The surface this nanobody covered on gluconokinase from Oceanospirillaceae was a patchwork of helices and loops, with methionines and other nonpolar side chains set among charged and polar ones. Every structure and binding outcome described here was computed, and none was measured.

Target sequence: MNLVIMGVCGCGKSTVGERLATALNADFIEGDSFHPLENVQRMSAGTPLTDADRAPWLSRLAQELATANAAGRSKVLSCSALKRRYREQLAASGPVTFVYLQGTRDEIERRMALRQNHFMVASMVASQFEALEEPAPDEPCIRVSILQTVDQIVDQVLKALETT

Starting nanobody: EVQLVESGGGLVQPGGSLRLSCAASGFTVRRSIMGWFRQAPGQEREFVAAITGLTGETDYSDSAEGRFTISRDNAKNTVYLQMNSLKPEDTGVYFCARIHLTFSGLYVDVWGQGTQVTVSS

Predicted structure:
């Protein structure tokens, strides 16, 4: 069973993902850790990544999910996966369920401001929400609100997985 | 609980060396992009170095290149910054960080408390 924990940065993907991986006896993968050095260098120099820059990274993540499927093992992947075509690229690996951590711009901005300068936070939040293509009804997705506690989110996701 | 705890700062003369340590708990450093930032008084935090999670490849700011080395010990869940040929300009508080690549830039979701480095004669 492979899960992708998606949503804008600041929504709690890593925390929820680690908890779900423990509950499911699955490996947790931080998707950002698979970026090639070139992507890290570009972002540290202040240059945003293009879709072309992301494509090899998403392909590598899809390969990790495919390897788990072939081995009969479960993985929980943290990946923003903001665009539908990114989600389709990940799902080409085989059966994948997306868990969408949904929050408002105000809530995400408030959470990120605890760690960053406020004016930089607003720009980062705006760009993520402008890029976000929320999962459509035809996508295999469990939608949960970030206004719940982590325990409540984990329980809701686990319950939804049992009904499938 | 996710935490980063820095140590190893201190007072050093110009040209000297220091080794900073960052002990992580609540997550595995090998699975994350880890980095060091520094902050001089009255300045914003600036990027110093990063190490990629999977491959362990490293990236440095222009001011750190050739003098500083980021490394990690996965068994101890610890990240290091070896600082050589220190200059007064390197004075500041050094922070360990867990880094994410957002759609538009770097985002740090976990900071350590910082360790003071002072380079003066």
């Amino acid at each position: 069973m492979n899960l992708v924990i998606m949503g804008v940065c600041g929504c709690g993907k890593s925390t929820v993902g680690e908890r779900l991986a423990t509950a499911l006896n699955a490996d947790f993968i931080e998707g950002d850790s698979f970026h090639p050095l070139e992507n890290v260098q570009r972002m540290s120099a202040g240059t945003p990544l293009t879709d072309a820059d992301r494509a090899p990274w998403l392909s590598r993540l899809a390969q990790e999910l495919a390897t788990a499927n072939a081995a009969g093992r479960s993985k929980v992947l943290s990946c923003s996966a903001l665009k539908r075509r990114y989600r389709e690229q990940l799902a080409a690996s085989g059966p994948v369920t997306f868990v969408y951590l949904q929050g408002t711009r105000d809530e995400i901005e408030r959470r990120m401001a605890l760690r960053q300068n406020h004016f930089m936070v607003a720009s980062m939040v705006a760009s993520q929400f402008e890029a976000l293509e929320e999962p459509a009804p035809d996508e295999p997705c469990i939608r949960v609100s970030i206004l719940q506690t982590v325990d409540q989110i984990v329980d809701q996701v686990l319950k939804a997985l049992e009904t499938t | 609980e996710v935490q980063l705890v820095e140590s190893g700062g201190g007072l050093v003369q110009p040209g000297g060396s220091l080794r900073l340590s960052c002990a992580a708990s609540g997550f595995t450093v090998r699975r994350s992009i880890m980095g060091w930032f520094r902050q001089a008084p009255g300045q914003e935090r600036e990027f110093v170095a990063a190490i990629t999670g999977l491959t362990g490849e490293t990236d440095y700011s222009d001011s750190a290149e050739g003098r500083f080395t980021i490394s990690r010990d996965n068994a101890k869940n610890t990240v290091y910054l070896q600082m050589n040929s220190l200059k007064p300009e390197d004075t500041g508080v050094y922070f360990c960080a867990r880094i994410h690549l957002t759609f538009s830039g770097l985002y740090v979701d976990v900071w350590g408390q910082g360790t003071q480095v002072t380079v003066s004669s």

Numbering is sequential along each chain and follows no antibody scheme. At the start, the binder's CDR1 and CDR2 lay along target residues D32 to S44, while CDR3 also reached target C9, R54 and M124. Each variant was built on the best design so far, called the reference, and compared with it.

## Variant 1: F27K, R31N, L101K

In CDR1, F27 grazed target E18, and R31 grazed target F28, E30 and S33. In CDR3, L101 sat against target H35, N39, V40 and M43, its backbone hydrogen-bonded to D32. The triple variant was predicted to bind the target far worse and was dropped. No reliable pose emerged. Putting a charge beside valine and methionine was plausibly costly, though the three mutations were not separated.

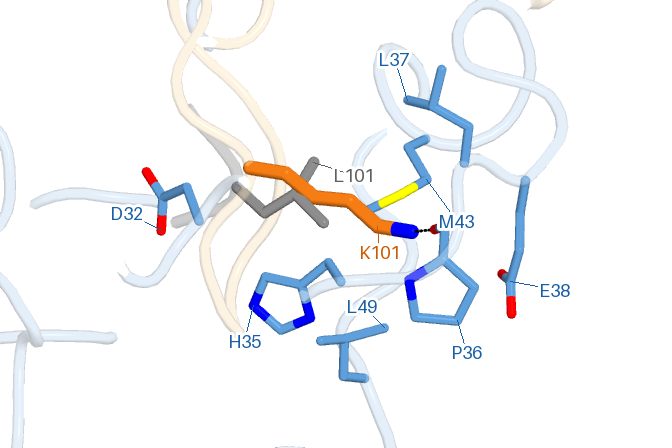
L101K near target D32, H35 and M43, with the old side chain gray, the new one orange and target residues blue. Each close-up shows one of several predicted models, with close polar atoms joined by dashes; the text goes by what most predictions agree on, which may be fewer bonds.

## Variant 2: Y107D

CDR3's Y107 lay against target C9, M112, Q116 and M124. Under Y107D, predicted affinity went up. The aspartate formed a salt bridge with target R115 and touched M120, while binder T102 and F103 gained contacts with target Q128. The charge pair and the resettled loop probably outweighed the lost ring contacts. This became the reference.

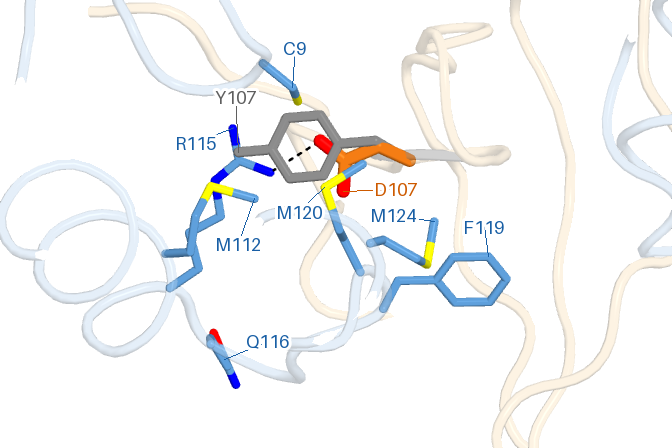
Y107D with target M112, R115, M120 and M124.

## Variant 3: T52V, E57L, H100Q

In CDR2, T52 brushed target L37 and V40, and E57 rested on that same leucine. CDR3's H100 hydrogen-bonded to target D32. Following these mutations, the modelled complex showed severely impaired binding, so the reference stayed. The nanobody could not be placed with confidence, leaving no contacts to explain the loss.

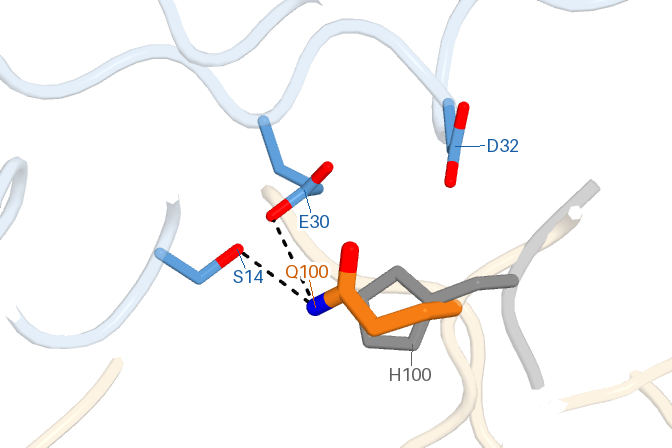
H100Q with target S14, E30 and D32.

## Variant 4: L101H

This mutation replaced only the CDR3 leucine lying against target H35, N39, V40 and M43. The computed call for L101H was that binding fell sharply, and leucine was kept. Again there was no trustworthy pose. A rigid, polar ring presumably suited the valine and methionine less well than an aliphatic side chain did.

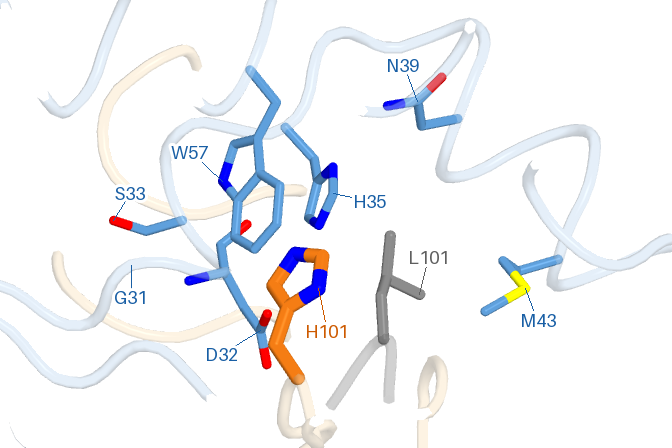
L101H laid onto the earlier design's pose, with target D32, H35, N39 and M43.

## Variant 5: S32Y, T52N, D107F

CDR1's S32 hardly reached target S33, CDR2's T52 skimmed target L37 and V40, and CDR3's D107 held the salt bridge to target R115. When the three mutations were introduced, the predicted complex was tighter, and it became the reference.

The pose shifted. Binder Y32 spread across target S14, E18, F28 and E30, hydrogen-bonding to E18. Binder N52 bonded to the backbone of target S33, and F107 settled against target G10, M112 and M124. Binder R31 gained a salt bridge to target E18, while D59 lost its bond to target S44. New aromatic packing may have more than repaid the lost charge pair, but no single mutation could be credited from this comparison.

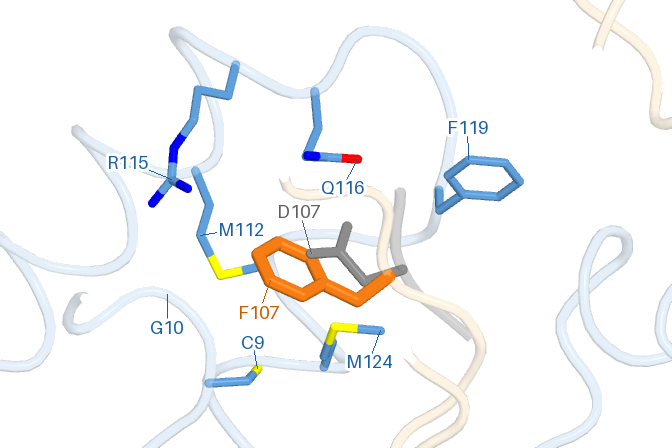
D107F with target G10, M112, R115 and M124.

## Variant 6: E57D, L106D, V108L

CDR2's E57 touched target L37 and bonded to its backbone. In CDR3, L106 lay on target M43, S44 and F119, and the V108 backbone bonded to target Q116. This variant was predicted to bind much worse and was set aside. The shorter D57 scarcely reached target L37, D106 kept only target M43 and S44, and L108 met target F119 without the backbone bond. Lost hydrogen bonds and a carboxylate beside methionine could both have contributed.

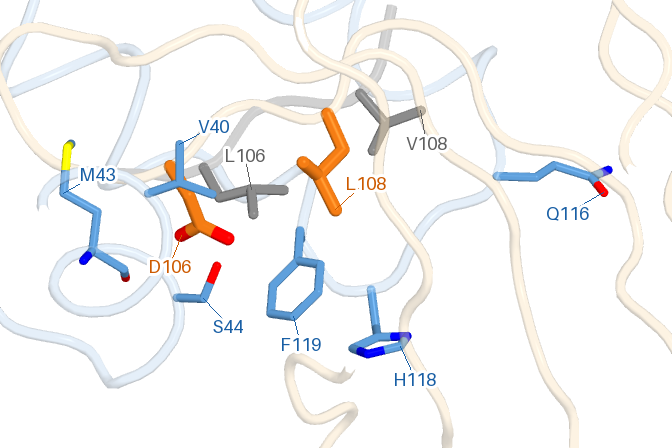
L106D and V108L with target M43, S44, Q116 and F119.

## Variant 7: Y32S, F103E, F107Y

CDR1's Y32 covered the patch around target E18 and F28. In CDR3, F103 nestled among target H35, L49, T50, D53, R54 and W57, and F107 met target G10, M112 and M124. Under these mutations, expected affinity went down steeply, and the reference stood.

Binder S32 only grazed target S33, E103 lay against target R54 and Y86, and Y107 kept the two methionines. Stripping two aromatic rings from the interface was the likely cause, although their shares were unresolved.

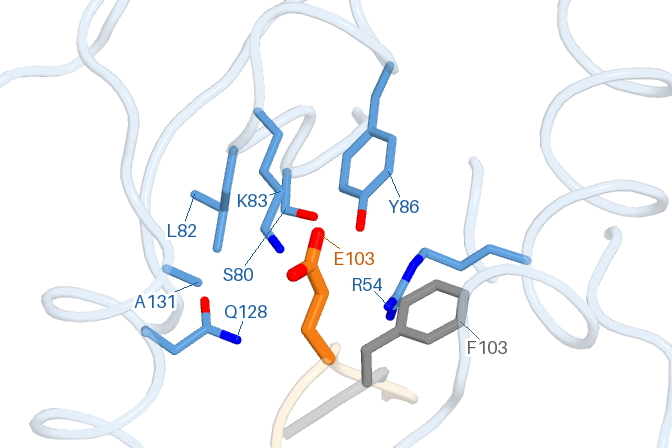
F103E with target R54, K83 and Y86.

## Variant 8: L106F

CDR3's L106 spanned target M43, S44 and F119. Following L106F, the modelled complex showed impaired binding, so leucine stayed. Of those partners the ring kept only S44, and binder A50 lost touch with target V40. The bulkier, flatter side chain apparently fitted this gap poorly.

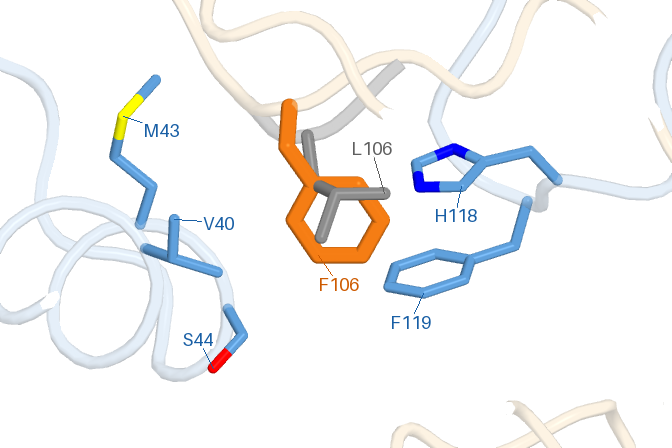
L106F with target M43, S44 and F119.

## Variant 9: L101S

In the current pose, CDR3's L101 contacted target H35, V40 and M43, with a backbone hydrogen bond to H35. The prediction for L101S was that binding was down, and it was not kept. Serine preserved the contacts with target H35 but lost V40 and M43, suggesting that the leucine's nonpolar reach mattered beyond its backbone bond.

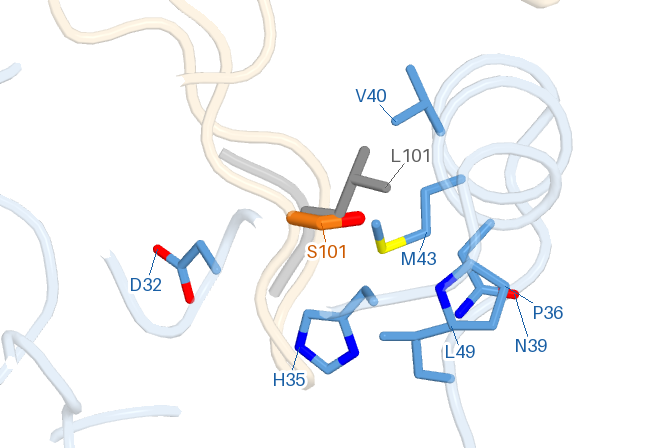
L101S with target H35, V40 and M43.

## Variant 10: H100N, G105I, D109E

All three sites were in CDR3. H100 touched target E30 and bonded to D32, G105 passed close to target M43, P48 and M124, and the D109 backbone bonded to target R115. With these mutations introduced, the computed complex was far weaker, and none was carried forward.

Binder N100 kept the hydrogen bond but lost the packing, I105 met target M120 and M124, and E109 merely brushed target S14. The lost contacts, or a loop less flexible without glycine, may have been responsible.

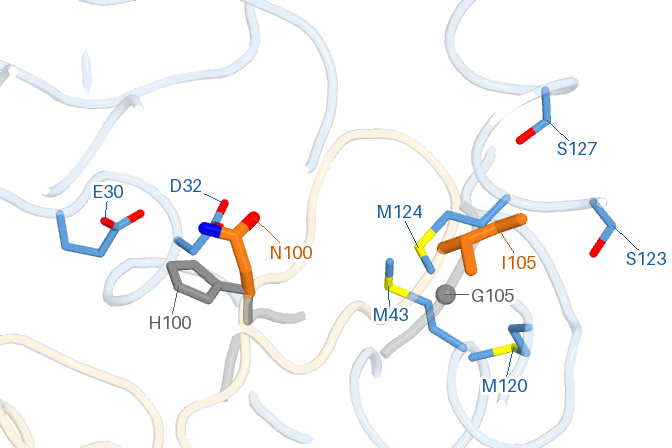
G105I and H100N with target E30, D32, M120 and M124.

## Variant 11: R31L

CDR1's R31 made a salt bridge with target E18, lay on target F28 and bonded to its backbone. The R31L variant was predicted to bind about as well, leaving the reference unchanged. Leucine retained only this position's backbone bond to target S33. The arginine's contacts seemed worth little overall, perhaps because water competes well for surface charges.

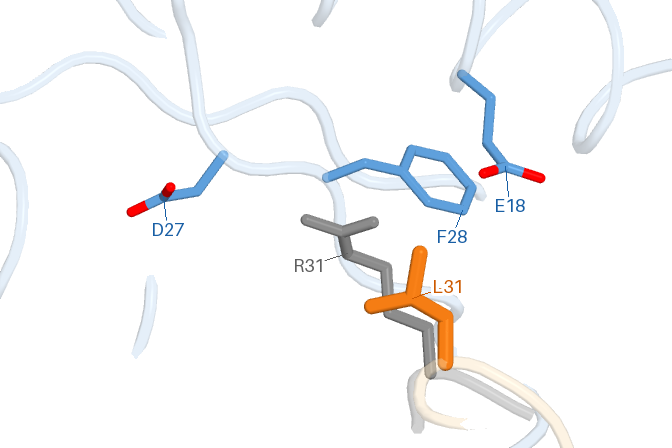
R31L with target E18, D27 and F28.

## Variant 12: R31Y

The same arginine, still engaging target E18 and F28, was changed to tyrosine. Under R31Y, predicted affinity rose, giving a new reference. The ring lay against both residues, and the backbone bond to target S33 survived. Binder T28 gained hydrogen bonds to target E18 and I33 bonded to target S33, though E57 lost its bond to target L37. Since leucine had brought no gain, the broad aromatic face probably helped seat CDR1.

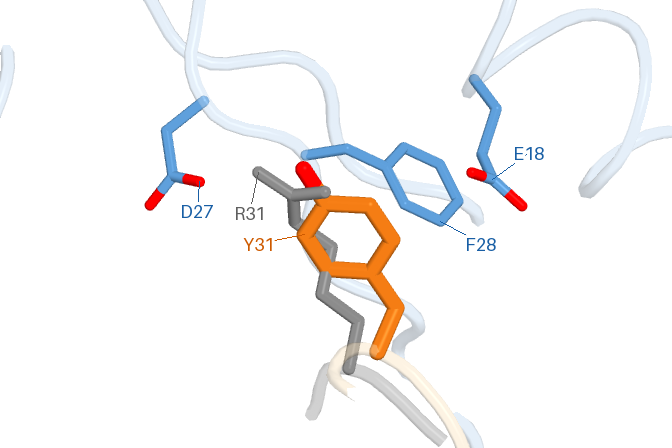
R31Y with target E18, D27 and F28.

## Variant 13: Y32T

Next door in CDR1, Y32 covered target S14, E18, F28 and E30 and hydrogen-bonded to E18. Following Y32T, modelled binding was greatly impaired, and tyrosine stayed. Threonine made only a glancing contact with target S33, and binder T28 and Y31 both lost their hold on target E18. This single mutation suggested that the tyrosine supported its neighbours as well as covering its own patch.

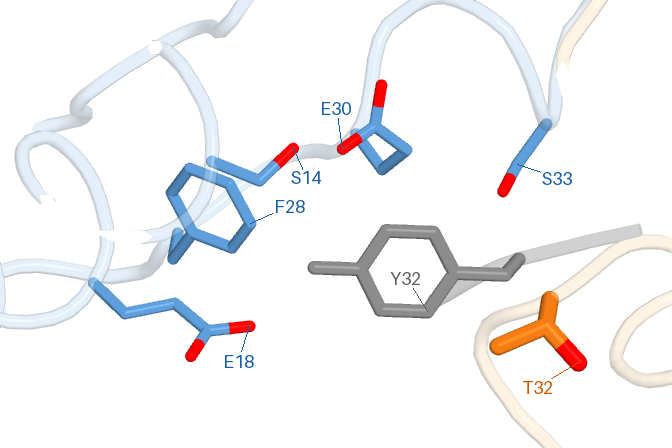
Y32T with target S14, E18, F28, E30 and S33.

## Variant 14: L101F

Here the CDR3 leucine against target H35, V40 and M43 became a larger hydrophobic residue. The computed call for L101F was that binding was down, so the reference held. Phenylalanine kept those partners and added target D32, N39 and L49, but its backbone bond moved to D32. Binder I33 and D59 lost hydrogen bonds to target S33 and Q41, respectively. The extra bulk likely won local contact at the expense of the wider fit.

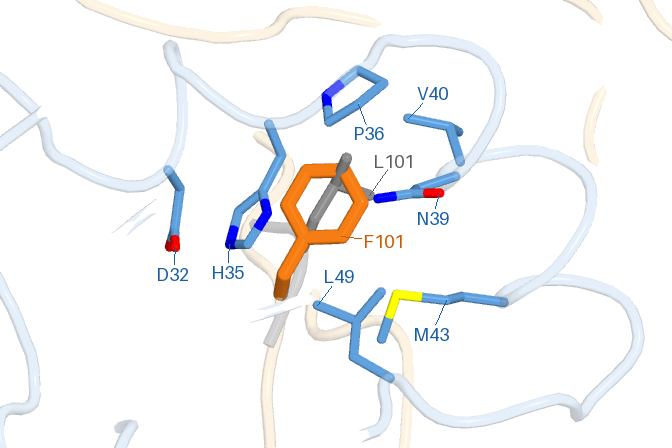
L101F with target D32, H35, V40, M43 and L49.

## Variant 15: T102L

CDR3's T102 made only marginal contact with target D32, M43, L49, M124 and Q128. When T102L was introduced, the predicted complex was essentially no different in strength, and threonine was retained. Leucine reached target C9, while binder D62 and S104 lost bonds to target Q41 and S127, respectively. The gain and losses may have cancelled.

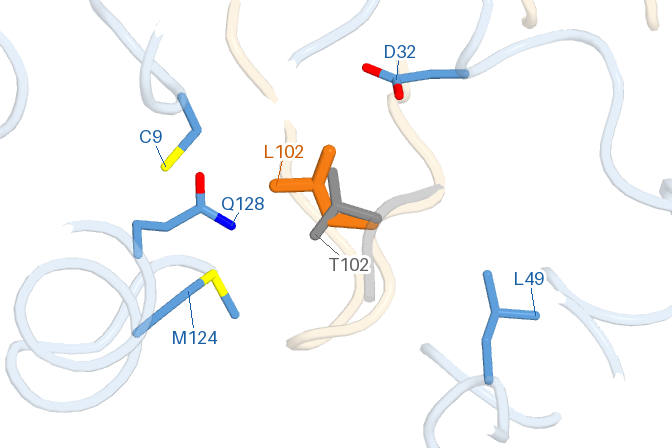
T102L with target C9, M124 and Q128.

## What the predictions favored

The best design was variant 12, carrying R31Y, S32Y, T52N and Y107F. It was predicted to bind far better than the start, with a confidently modelled interface.

Final sequence: EVQLVESGGGLVQPGGSLRLSCAASGFTVRYYIMGWFRQAPGQEREFVAAINGLTGETDYSDSAEGRFTISRDNAKNTVYLQMNSLKPEDTGVYFCARIHLTFSGLFVDVWGQGTQVTVSS

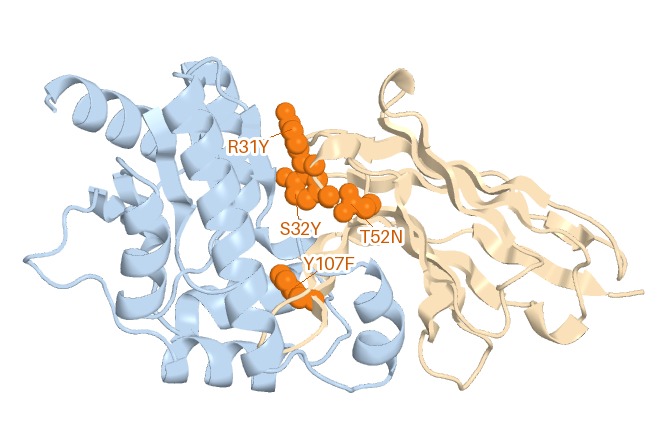
The whole final complex, with the target pale blue, the binder pale orange and side chains that differ from the start as orange spheres.

In CDR1, the predictions favored tyrosines at 31 and 32 over target E18 and F28, each supported by a single mutation. In CDR3, they favored leucine at 101 against target H35, V40 and M43, and leucine at 106 against target M43 and S44.

Other preferences were less certain because they rested on combined mutations. These were binder F103 among target L49, R54 and W57, H100 bonded to target D32, N52 bonded to the backbone of target S33, and F107 against target M112 and M124. Position 107 also did well with aspartate facing target R115 in the earlier pose, and position 102 tolerated leucine.

The changes to avoid, by these predictions, were a small residue at binder position 32, a polar one at 101, and phenylalanine at 101 or 106. The modelled target rewarded broad aromatic cover from CDR1 and closely sized aliphatic side chains around its own M43.